# Fitting a minibinder to inosine 5-monophosphate dehydrogenase

A protein surface that mixes hydrocarbon with charge poses a chemical problem: a binder must cover the nonpolar groups without depriving nearby polar groups of partners. The site considered here, on inosine 5-monophosphate dehydrogenase from Roseobacteraceae, was such a surface, with aliphatic and aromatic side chains lying among lysine, arginine and glutamate.

The target sequence, possibly one domain of the enzyme, was: MTTELRVRKIMTPDFVRLTRDVPIRRAVAQLVDQAASAAPVIDADDTLCGILTQKDCFGPVLEASYYQEWRGVVADFMTEGVVWVEAGQDVVGVAQTMMTSPHREFPVLENGKLVGLLSRAAVLAALSRAG

The starting minibinder, 86 residues long, was: GGSSEEEEKYKKFIEKLEKMFDELFDLAEELDEDEEVKAFANGFLSAALRASDDPDDPPPPPRRPPRLGEMEEKLEAFLEILKKKQ

The two are predicted to dock like this:
């Protein structure tokens, strides 16, 4: 019916990136400054090792409120075992994956490298236009 | 002692707030309100930072995060809004 839609066509290539050792307060500030709901966490050579979501930030915020100081780094609070998608993947197939996952943001990889971030909203918007 | 009892009360309060946040995200998914929850969460985290709205301003002195009671009130208010849409 329609031409195939690929993840790379609807992903955002411009996103907050973090590393494991970033102080958690700074990471929260980066998400806020960019109005981002999540940031992939990378090691050397852009290797994906986790994702820090707005939900993940609630723990350190609550701890900071109790102890009246910020403690910890991204690695202490990030989600591991990250579900990611391929840049060349078909959007309809990715939508099925999103239906079975609690995550709203998915890192996009190409040749093992982090190249973008895909939101559930972007997928739903793209499918609505195609339908 | 009292120290152990206070820590236990804190842990239960934190668990309450975490459950409220989980419920908020579940309702957002059910009601397709992802952008509303994203915006609320952004504002909530911003308040916790107590950062300036103008990024060009000189950095203020270090600030304390808001008290847990303020955070609970904001969460409860927004969660009730989402429940009414259910």
């Amino acid at each position: 019916m329609t031409t195939e839609l690929r993840v790379r066509k609807i992903m955002t290539p411009d996103f907050v990136r973090l590393t494991r050792d970033v102080p958690i307060r700074r990471a929260v500030a980066q998400l806020v400054d960019q109005a981002a709901s999540a940031a992939p966490v990378i090691d050397a050579d852009d290797t994906l090792c986790g994702i820090l979501t707005q939900k993940d930030c609630f723990g350190p915020v609550l701890e900071a409120s109790y102890y009246q100081e910020w403690r910890g780094v991204v690695a202490d609070f990030m989600t591991e075992g990250v579900v990611w998608v391929e840049a060349g993947q078909d959007v309809v197939g990715v939508a099925q994956t999103m239906m079975t996952s609690p995550h709203r943001e998915f890192p996009v990889l190409e040749n093992g490298k982090l190249v973008g971030l895909l939101s559930r909203a972007a997928v739903l918007a793209a499918l609505s236009r195609a339908g | 002692g009292g120290s152990s009892e206070e820590e236990e009360k804190y842990k239960k309060f934190i668990e309450k707030l975490e459950k409220m946040f989980d419920e908020l995200f579940d309702l957002a998914e059910e009601l397709d309100e992802d952008e509303e929850v994203k915006a609320f969460a952004n504002g909530f985290l911003s308040a916790a930072l107590r950062a300036s709205d103008d990024p060009d301003d000189p950095p203020p002195p270090p600030r304390r995060p808001p008290r847990l009671g303020e955070m609970e009130e904001k969460l409860e208010a927004f969660l009730e809004i989402l429940k009414k849409k259910q």

The binder's first helix ran past target Lys55, Phe58, Leu62 and Tyr66. Its second covered target Val28, Val32, Gln54, Phe58 and Val61, and its third met target Leu62, Ser65 and Tyr66. Each variant was made from the best design so far, called the parent, and compared with it. All structures and binding outcomes here were computed, not measured.

## 1. K38L and P65T

Binder Lys38, in helix 2, hydrogen-bonded to the backbone of target Ala35, lay against Ala36 and Ser37, and bonded through its own backbone to target Gln54. Pro65, in a binder loop, touched target Gln68.

The pair was predicted to be harmless, and the parent stayed. Leu38 kept the Ser37 contact and the backbone bond to Gln54, while Thr65 hydrogen-bonded to Gln68. The lysine's amino group therefore seemed dispensable.

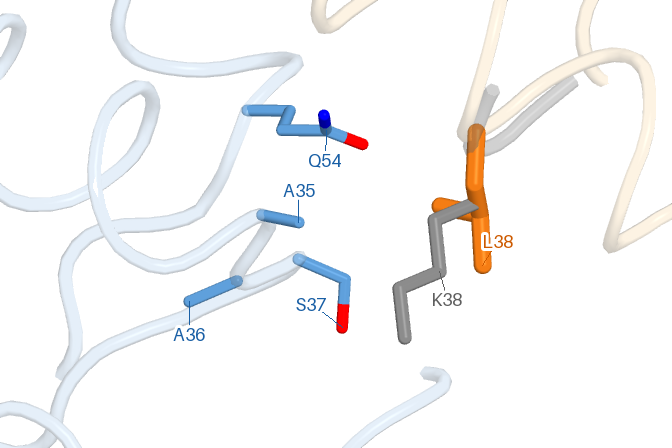
K38L is shown with the old side chain gray, the new one orange, and target Ala35, Ala36, Ser37 and Gln54 blue. In every panel, a dashed line is a polar contact in that particular model; the text counts only contacts that most of the models share.

## 2. P65F and L75H

Phenylalanine replaced binder Pro65, next to target Gln68. Histidine replaced Leu75, a helix 3 residue with no consistent target contact.

This variant ranked lower and could not be placed reliably on the target. Losing proline's rigidity or disturbing the binder's internal packing might have been responsible, but the effects could not be separated.

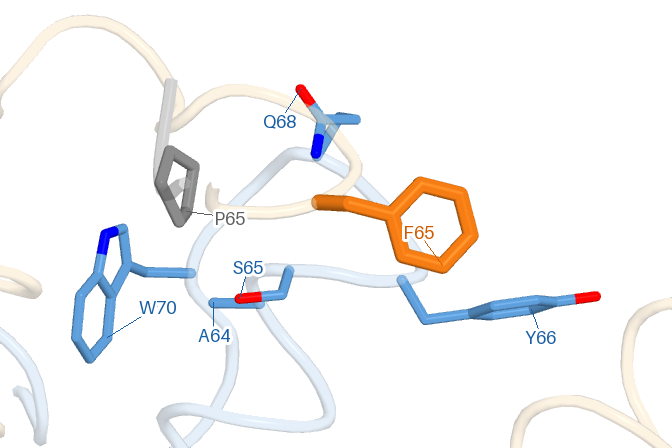
P65F is overlaid on the parent's pose near target Ser65, Tyr66, Gln68 and Trp70.

## 3. E35K and L75Q

Binder Glu35, in helix 2, only grazed target Ala121. Its charge was reversed, and binder Leu75, without a regular target partner, became glutamine.

The substitutions were expected to hurt, and no dependable binding geometry emerged. A second setback with a polar residue at position 75 suggested that the leucine mattered, although the charge reversal could have contributed.

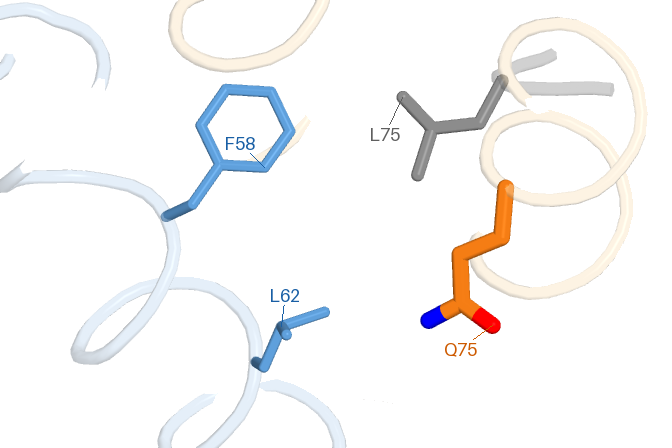
L75Q is superimposed on the parent's pose beside target Phe58 and Leu62.

## 4. F25K and L49N

In binder helix 1, Phe25 rested against target Lys55 and made a backbone hydrogen bond to Arg104. In helix 2, Leu49 nestled among target Arg25, Val28, Ala29, Val32 and Trp70, its backbone bonded to Arg25.

The variant came out far behind in the prediction, with its placement unresolved. Asparagine probably suited the largely nonpolar pocket poorly, and the new lysine may have been repelled by target Lys55 and Arg104.

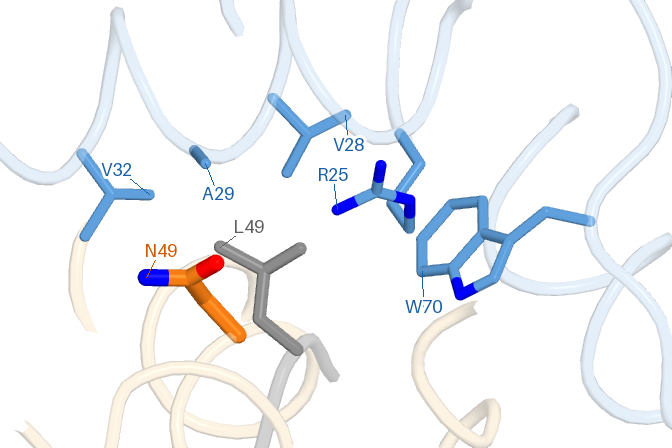
L49N appears among target Arg25, Val28, Ala29, Val32 and Trp70.

## 5. Y10F and I14F

Two residues of binder helix 1 became phenylalanine: Tyr10, which contacted target Tyr66, and Ile14, which contacted target Leu62.

The result ranked level with the parent and was not kept. Both rings retained the old partners and reached target Glu63, and Phe14 also met target Gly59. This edge apparently tolerated extra bulk without rewarding it.

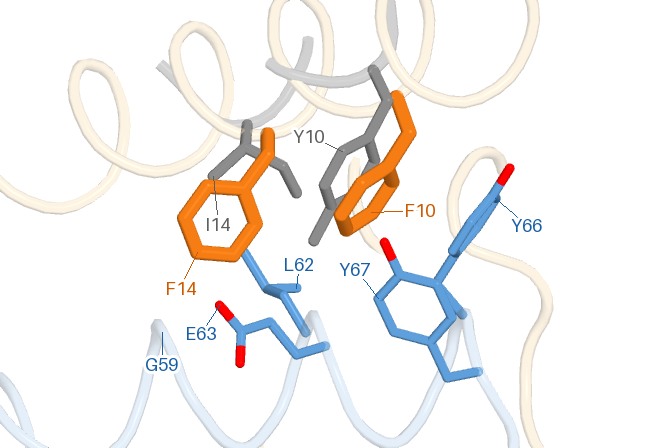
Y10F and I14F are drawn with target Gly59, Leu62, Glu63, Tyr66 and Tyr67.

## 6. F44Y and L45T

Binder Phe44 and Leu45, neighbors in helix 2, both pressed against target Phe58. Leu45 also touched target Val28, Gln54 and Cys57.

This variant scored far below the parent and gave no trustworthy complex. Each substitution brought a hydroxyl to a nonpolar contact, where shedding water would probably be costly. Threonine is also shorter than leucine and less favorable in helices.

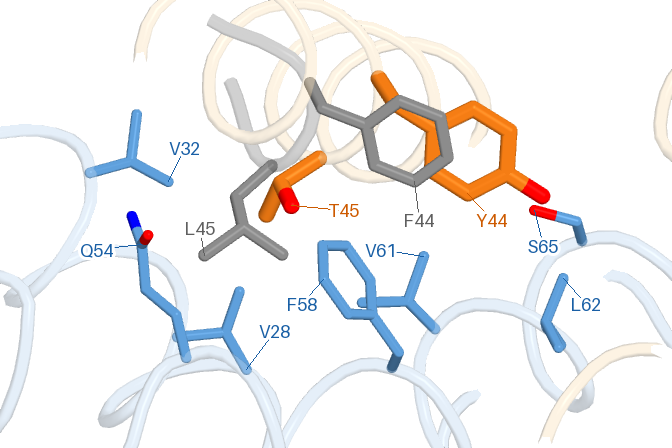
L45T and F44Y are shown with target Val28, Gln54, Phe58 and Val61.

## 7. D34V and L45M

Binder Asp34, in helix 2, formed a salt bridge with target Arg104. It became valine, while Leu45, amid target Val28, Gln54, Cys57 and Phe58, became methionine.

The prediction hardly moved, so the parent remained. Val34 still touched Arg104, and Met45 traded Phe58 for target Val32 and Val61. Elsewhere, binder Glu7 gained a hydrogen bond to target Tyr67. A long, flexible nonpolar chain seemed an adequate stand-in for leucine, and the salt bridge appeared nonessential.

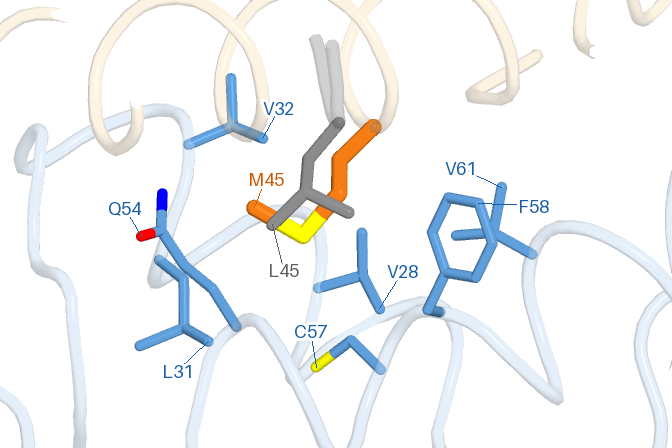
L45M is surrounded by target Val28, Val32, Gln54, Cys57, Phe58 and Val61.

## 8. E29D and K38D

Glu29, in binder helix 1, brushed target Ser101, Arg104 and Arg120. Binder Lys38 engaged target Ala35, Ala36, Ser37 and Gln54. Both became aspartate.

The pair was expected neither to help nor to hurt, and was set aside. Asp29 formed a salt bridge with Arg120, and Asp38 exchanged the lysine's contacts for one with Arg104. Exposed ion pairs often barely repay the cost of displacing water, which may explain the tie.

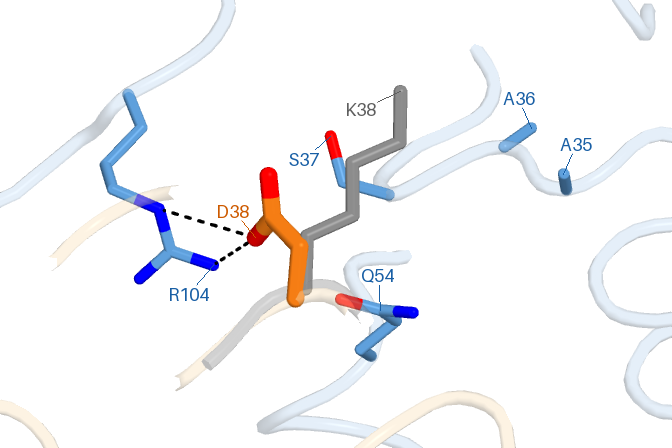
K38D is drawn beside target Ala35, Ala36, Ser37, Gln54 and Arg104.

## 9. N42Q and L45A

Binder Asn42, in helix 2, lightly touched target Leu31, Val32, Ala35 and Gln54. It was lengthened, while Leu45, against target Val28, Gln54, Cys57 and Phe58, was cut back to alanine.

The variant ranked lower. Gln42 hydrogen-bonded to the backbone of Val32, but Ala45 scarcely reached the target, and binder Ala48 lost target Val61. The new bond probably could not compensate for the missing nonpolar bulk.

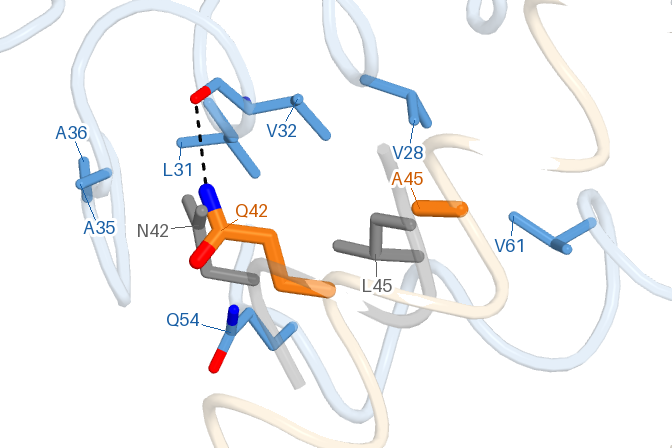
L45A and N42Q appear with target Val28, Leu31, Val32, Gln54 and Val61.

## 10. L49I and P65D

Isoleucine replaced binder Leu49 in the pocket formed by target Arg25, Val28, Ala29, Val32 and Trp70. Aspartate replaced binder Pro65 beside target Gln68.

These changes were predicted to be harmless but did not displace the parent. Ile49 held only Val28, Ala29 and Trp70, and Asp65 had no lasting partner. The binder shifted, losing the salt bridge from its Asp22 to target Lys55 while its Tyr10 gained a hydrogen bond to target Ser65. Gains and losses may have cancelled.

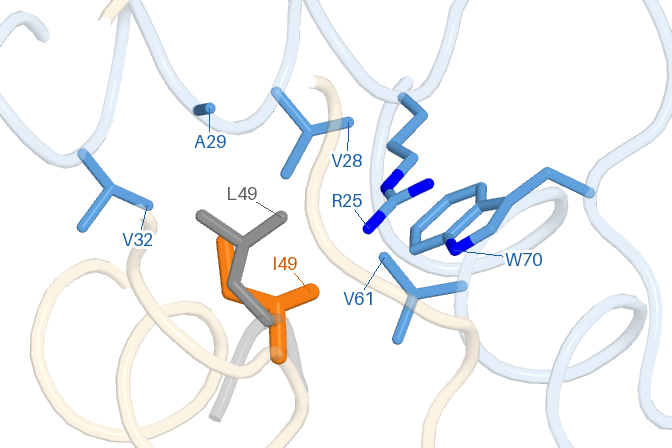
L49I is shown with target Arg25, Val28, Ala29, Val32, Val61 and Trp70.

## 11. Y10W and K38W

Tryptophan replaced both binder Tyr10, against target Tyr66, and binder Lys38, which contacted target Ala35, Ala36, Ser37 and Gln54.

In the prediction, this variant came out behind. Trp10 still met Tyr66, but Trp38 kept only Ser37 and lost the backbone bond to Gln54. Asp38 had lost that bond without penalty, so crowding by one of the large rings seemed a likelier cause.

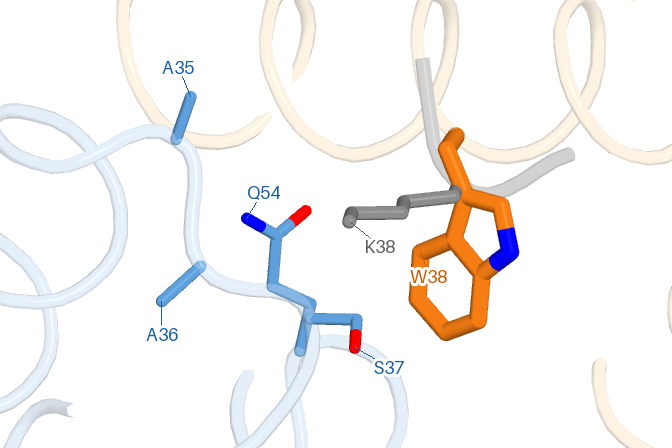
K38W is pictured beside target Ala35, Ala36, Ser37 and Gln54.

## 12. Y10F and S46P

Binder Tyr10, the partner of target Tyr66, again became phenylalanine. Binder Ser46, which touched target Val32 from helix 2, became proline.

The variant ranked far lower, and its position on the target was uncertain. Since Y10F had been tolerated in variant 5, suspicion fell on proline, which lacks a backbone amide hydrogen and probably distorted the helix.

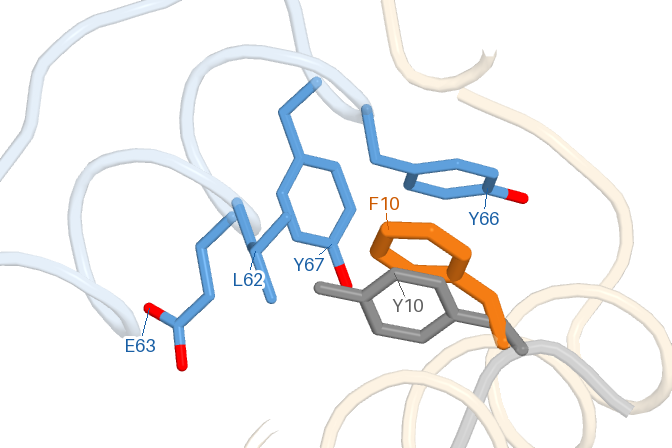
Y10F appears with target Leu62, Glu63, Tyr66 and Tyr67.

## 13. K38G and S52G

Glycine replaced binder Lys38, removing the side chain that lay along target Ala35, Ala36 and Ser37. It also replaced Ser52, a binder loop residue with no persistent target contact.

This variant scored above the parent and took its place. Gly38 kept the backbone bond to target Gln54, while Gly52 remained unengaged. Target Arg104 lost its salt bridge to binder Asp34 but gained a bond to that residue's backbone and a contact with binder Phe25. Removing the lysine may have eased the fit near Arg104, or Gly52 may have relaxed the loop; neither was tested alone.

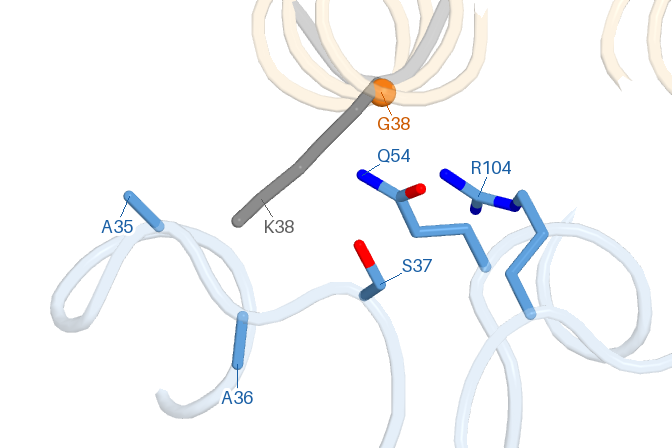
K38G is drawn with target Ala35, Ala36, Ser37, Gln54 and Arg104.

## 14. S46F and D53L

In the parent, now carrying K38G and S52G, Ser46 touched target Val32, and loop residue Asp53 had no stable target partner. Both became hydrophobic.

The combination was predicted to be harmful. Phe46 reached only Val32, and Leu53 found no lasting contact. The contacts did not explain the decline, though leaving nonpolar groups in water was one possibility.

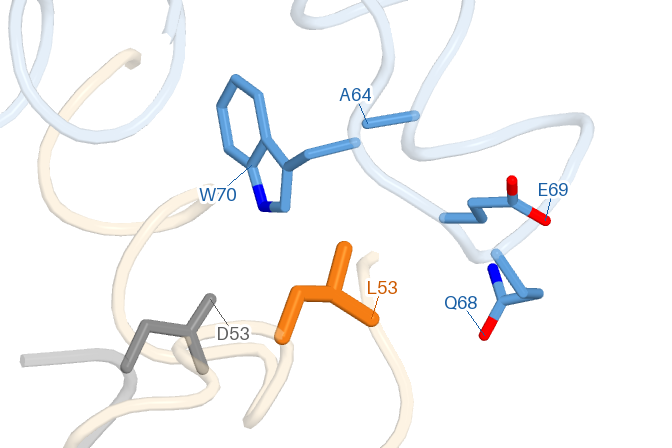
D53L is shown near target Ala64, Gln68, Glu69 and Trp70, with the parent overlaid on the variant's pose.

## 15. R50F and L75K

Binder Arg50, at the end of helix 2, skimmed target Arg25 and became phenylalanine. Binder Leu75, still without a consistent target contact, became lysine.

The variant fell far behind in the prediction, with no credible arrangement of the complex. A charge at position 75 may have disrupted helix packing, although R50F could not be excluded as a cause.

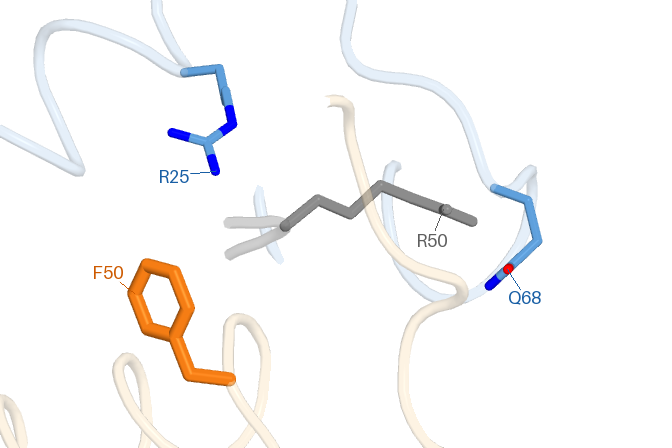
R50F is laid onto the parent's pose near target Arg25 and Gln68.

## 16. N42V and L75R

Valine replaced binder Asn42, which made glancing contact with target Leu31, Val32, Ala35 and Gln54. Arginine replaced binder Leu75, which lacked a firm target partner.

This pair was expected to hurt greatly, and the binder could not be positioned with confidence. Valine's modest helix propensity may have contributed, but every polar replacement of Leu75 had now accompanied a decline, suggesting a structural role for that leucine.

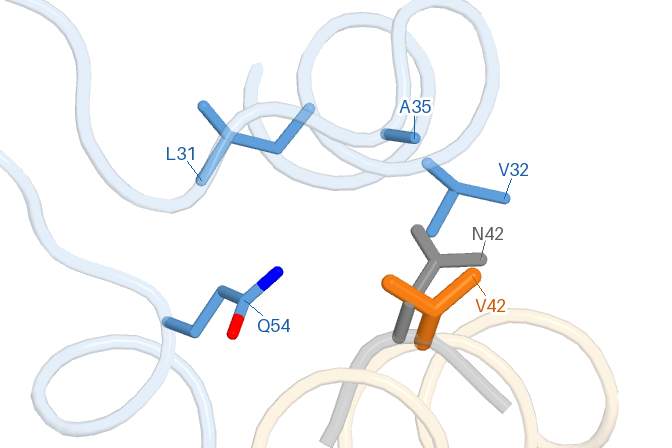
N42V appears beside target Leu31, Val32, Ala35 and Gln54.

## 17. E6L and L49M

Glu6, in binder helix 1, just reached target Tyr66. Binder Leu49 sat among target Val28, Ala29, Val32 and Trp70.

The variant ranked alongside the parent, which was retained. Leu6 made no sustained contact, and Met49 kept the leucine's partners except Val32. As with isoleucine, the pocket seemed to accept another nonpolar shape of similar size.

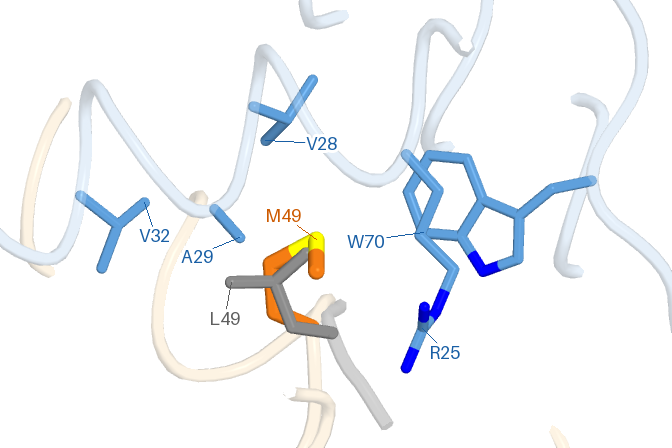
L49M is pictured among target Arg25, Val28, Ala29, Val32 and Trp70.

## 18. F21V and A51M

Binder Phe21, in helix 1, leaned on target Phe58 and was reduced to valine. Ala51, in the binder loop after helix 2, only grazed target Arg25 and was extended to methionine.

The variant came out far ahead in the prediction and became the parent. Val21 still touched Phe58, which now also met binder Phe40 and Leu75. Met51 lay against target Ala64 and Ser65 and made a backbone hydrogen bond to target Trp70. Binder Phe25 and Glu29 lost contact with target Arg104 and Arg120, respectively. Methionine plausibly anchored the loop while valine let the helices close around Phe58, but their contributions were not isolated.

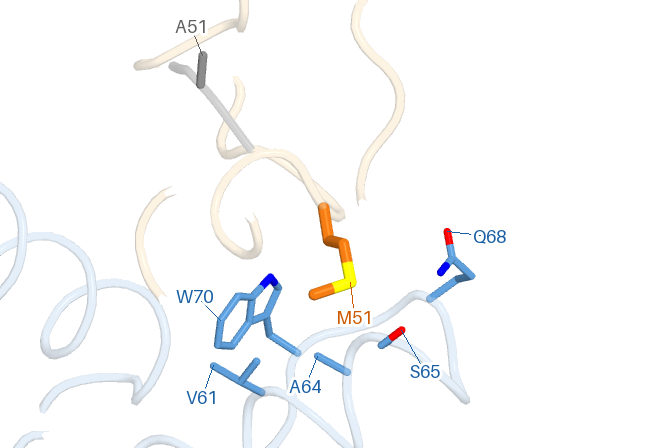
A51M is shown with target Val61, Ala64, Ser65, Gln68 and Trp70, with the parent superimposed on the variant's pose.

## The resulting design and what the target favored

The best design was variant 18, carrying F21V, K38G, A51M and S52G. It ranked far higher than the start, and its interface was predicted with confidence.

Its sequence was: GGSSEEEEKYKKFIEKLEKMVDELFDLAEELDEDEEVGAFANGFLSAALRMGDDPDDPPPPPRRPPRLGEMEEKLEAFLEILKKKQ

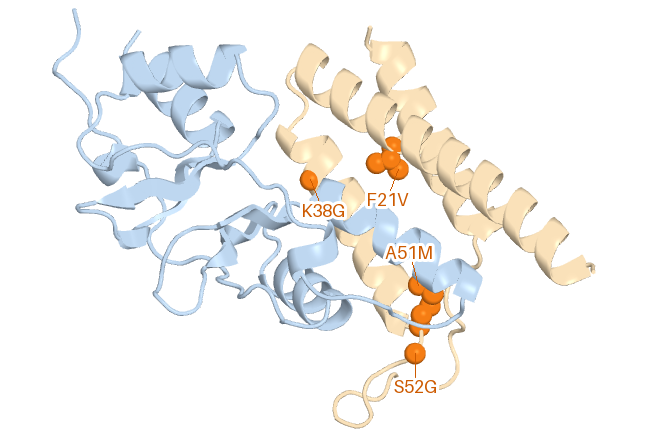
The whole final complex is shown with the target pale blue, the binder pale orange, and side chains that differ from the start as orange spheres.

The predictions favored a nonpolar center. Binder Val21, Phe25, Phe40, Ala41, Phe44, Leu45 and Leu75 gathered around target Phe58, while binder Ile14, Leu17, Leu68 and Met71 covered target Leu62. Binder positions 45 and 49 appeared to need substantial hydrophobic side chains: leucine or methionine served at either, and isoleucine also served at 49. Tyrosine or phenylalanine at binder position 10 suited target Tyr66.

The predicted gains came in pairs: glycines at binder positions 38 and 52, then a smaller nonpolar residue at 21 with methionine at 51. At the rim, binder Asp22, Asp34 and Asp53 paired with target Lys55, Arg120 and Arg25, respectively, although adding or removing salt bridges had not reliably changed the ranking.

The predictions disfavored variants with polar residues at binder positions 45, 49 or 75, alanine at 45, proline within helix 2, tryptophans at 10 and 38, or added hydrophobic bulk at 46 and 53. Because substitutions always came in pairs, the firmest guidance was what recurred: keep position 45 large and nonpolar, and preserve Leu75 even when it shows little contact with the target.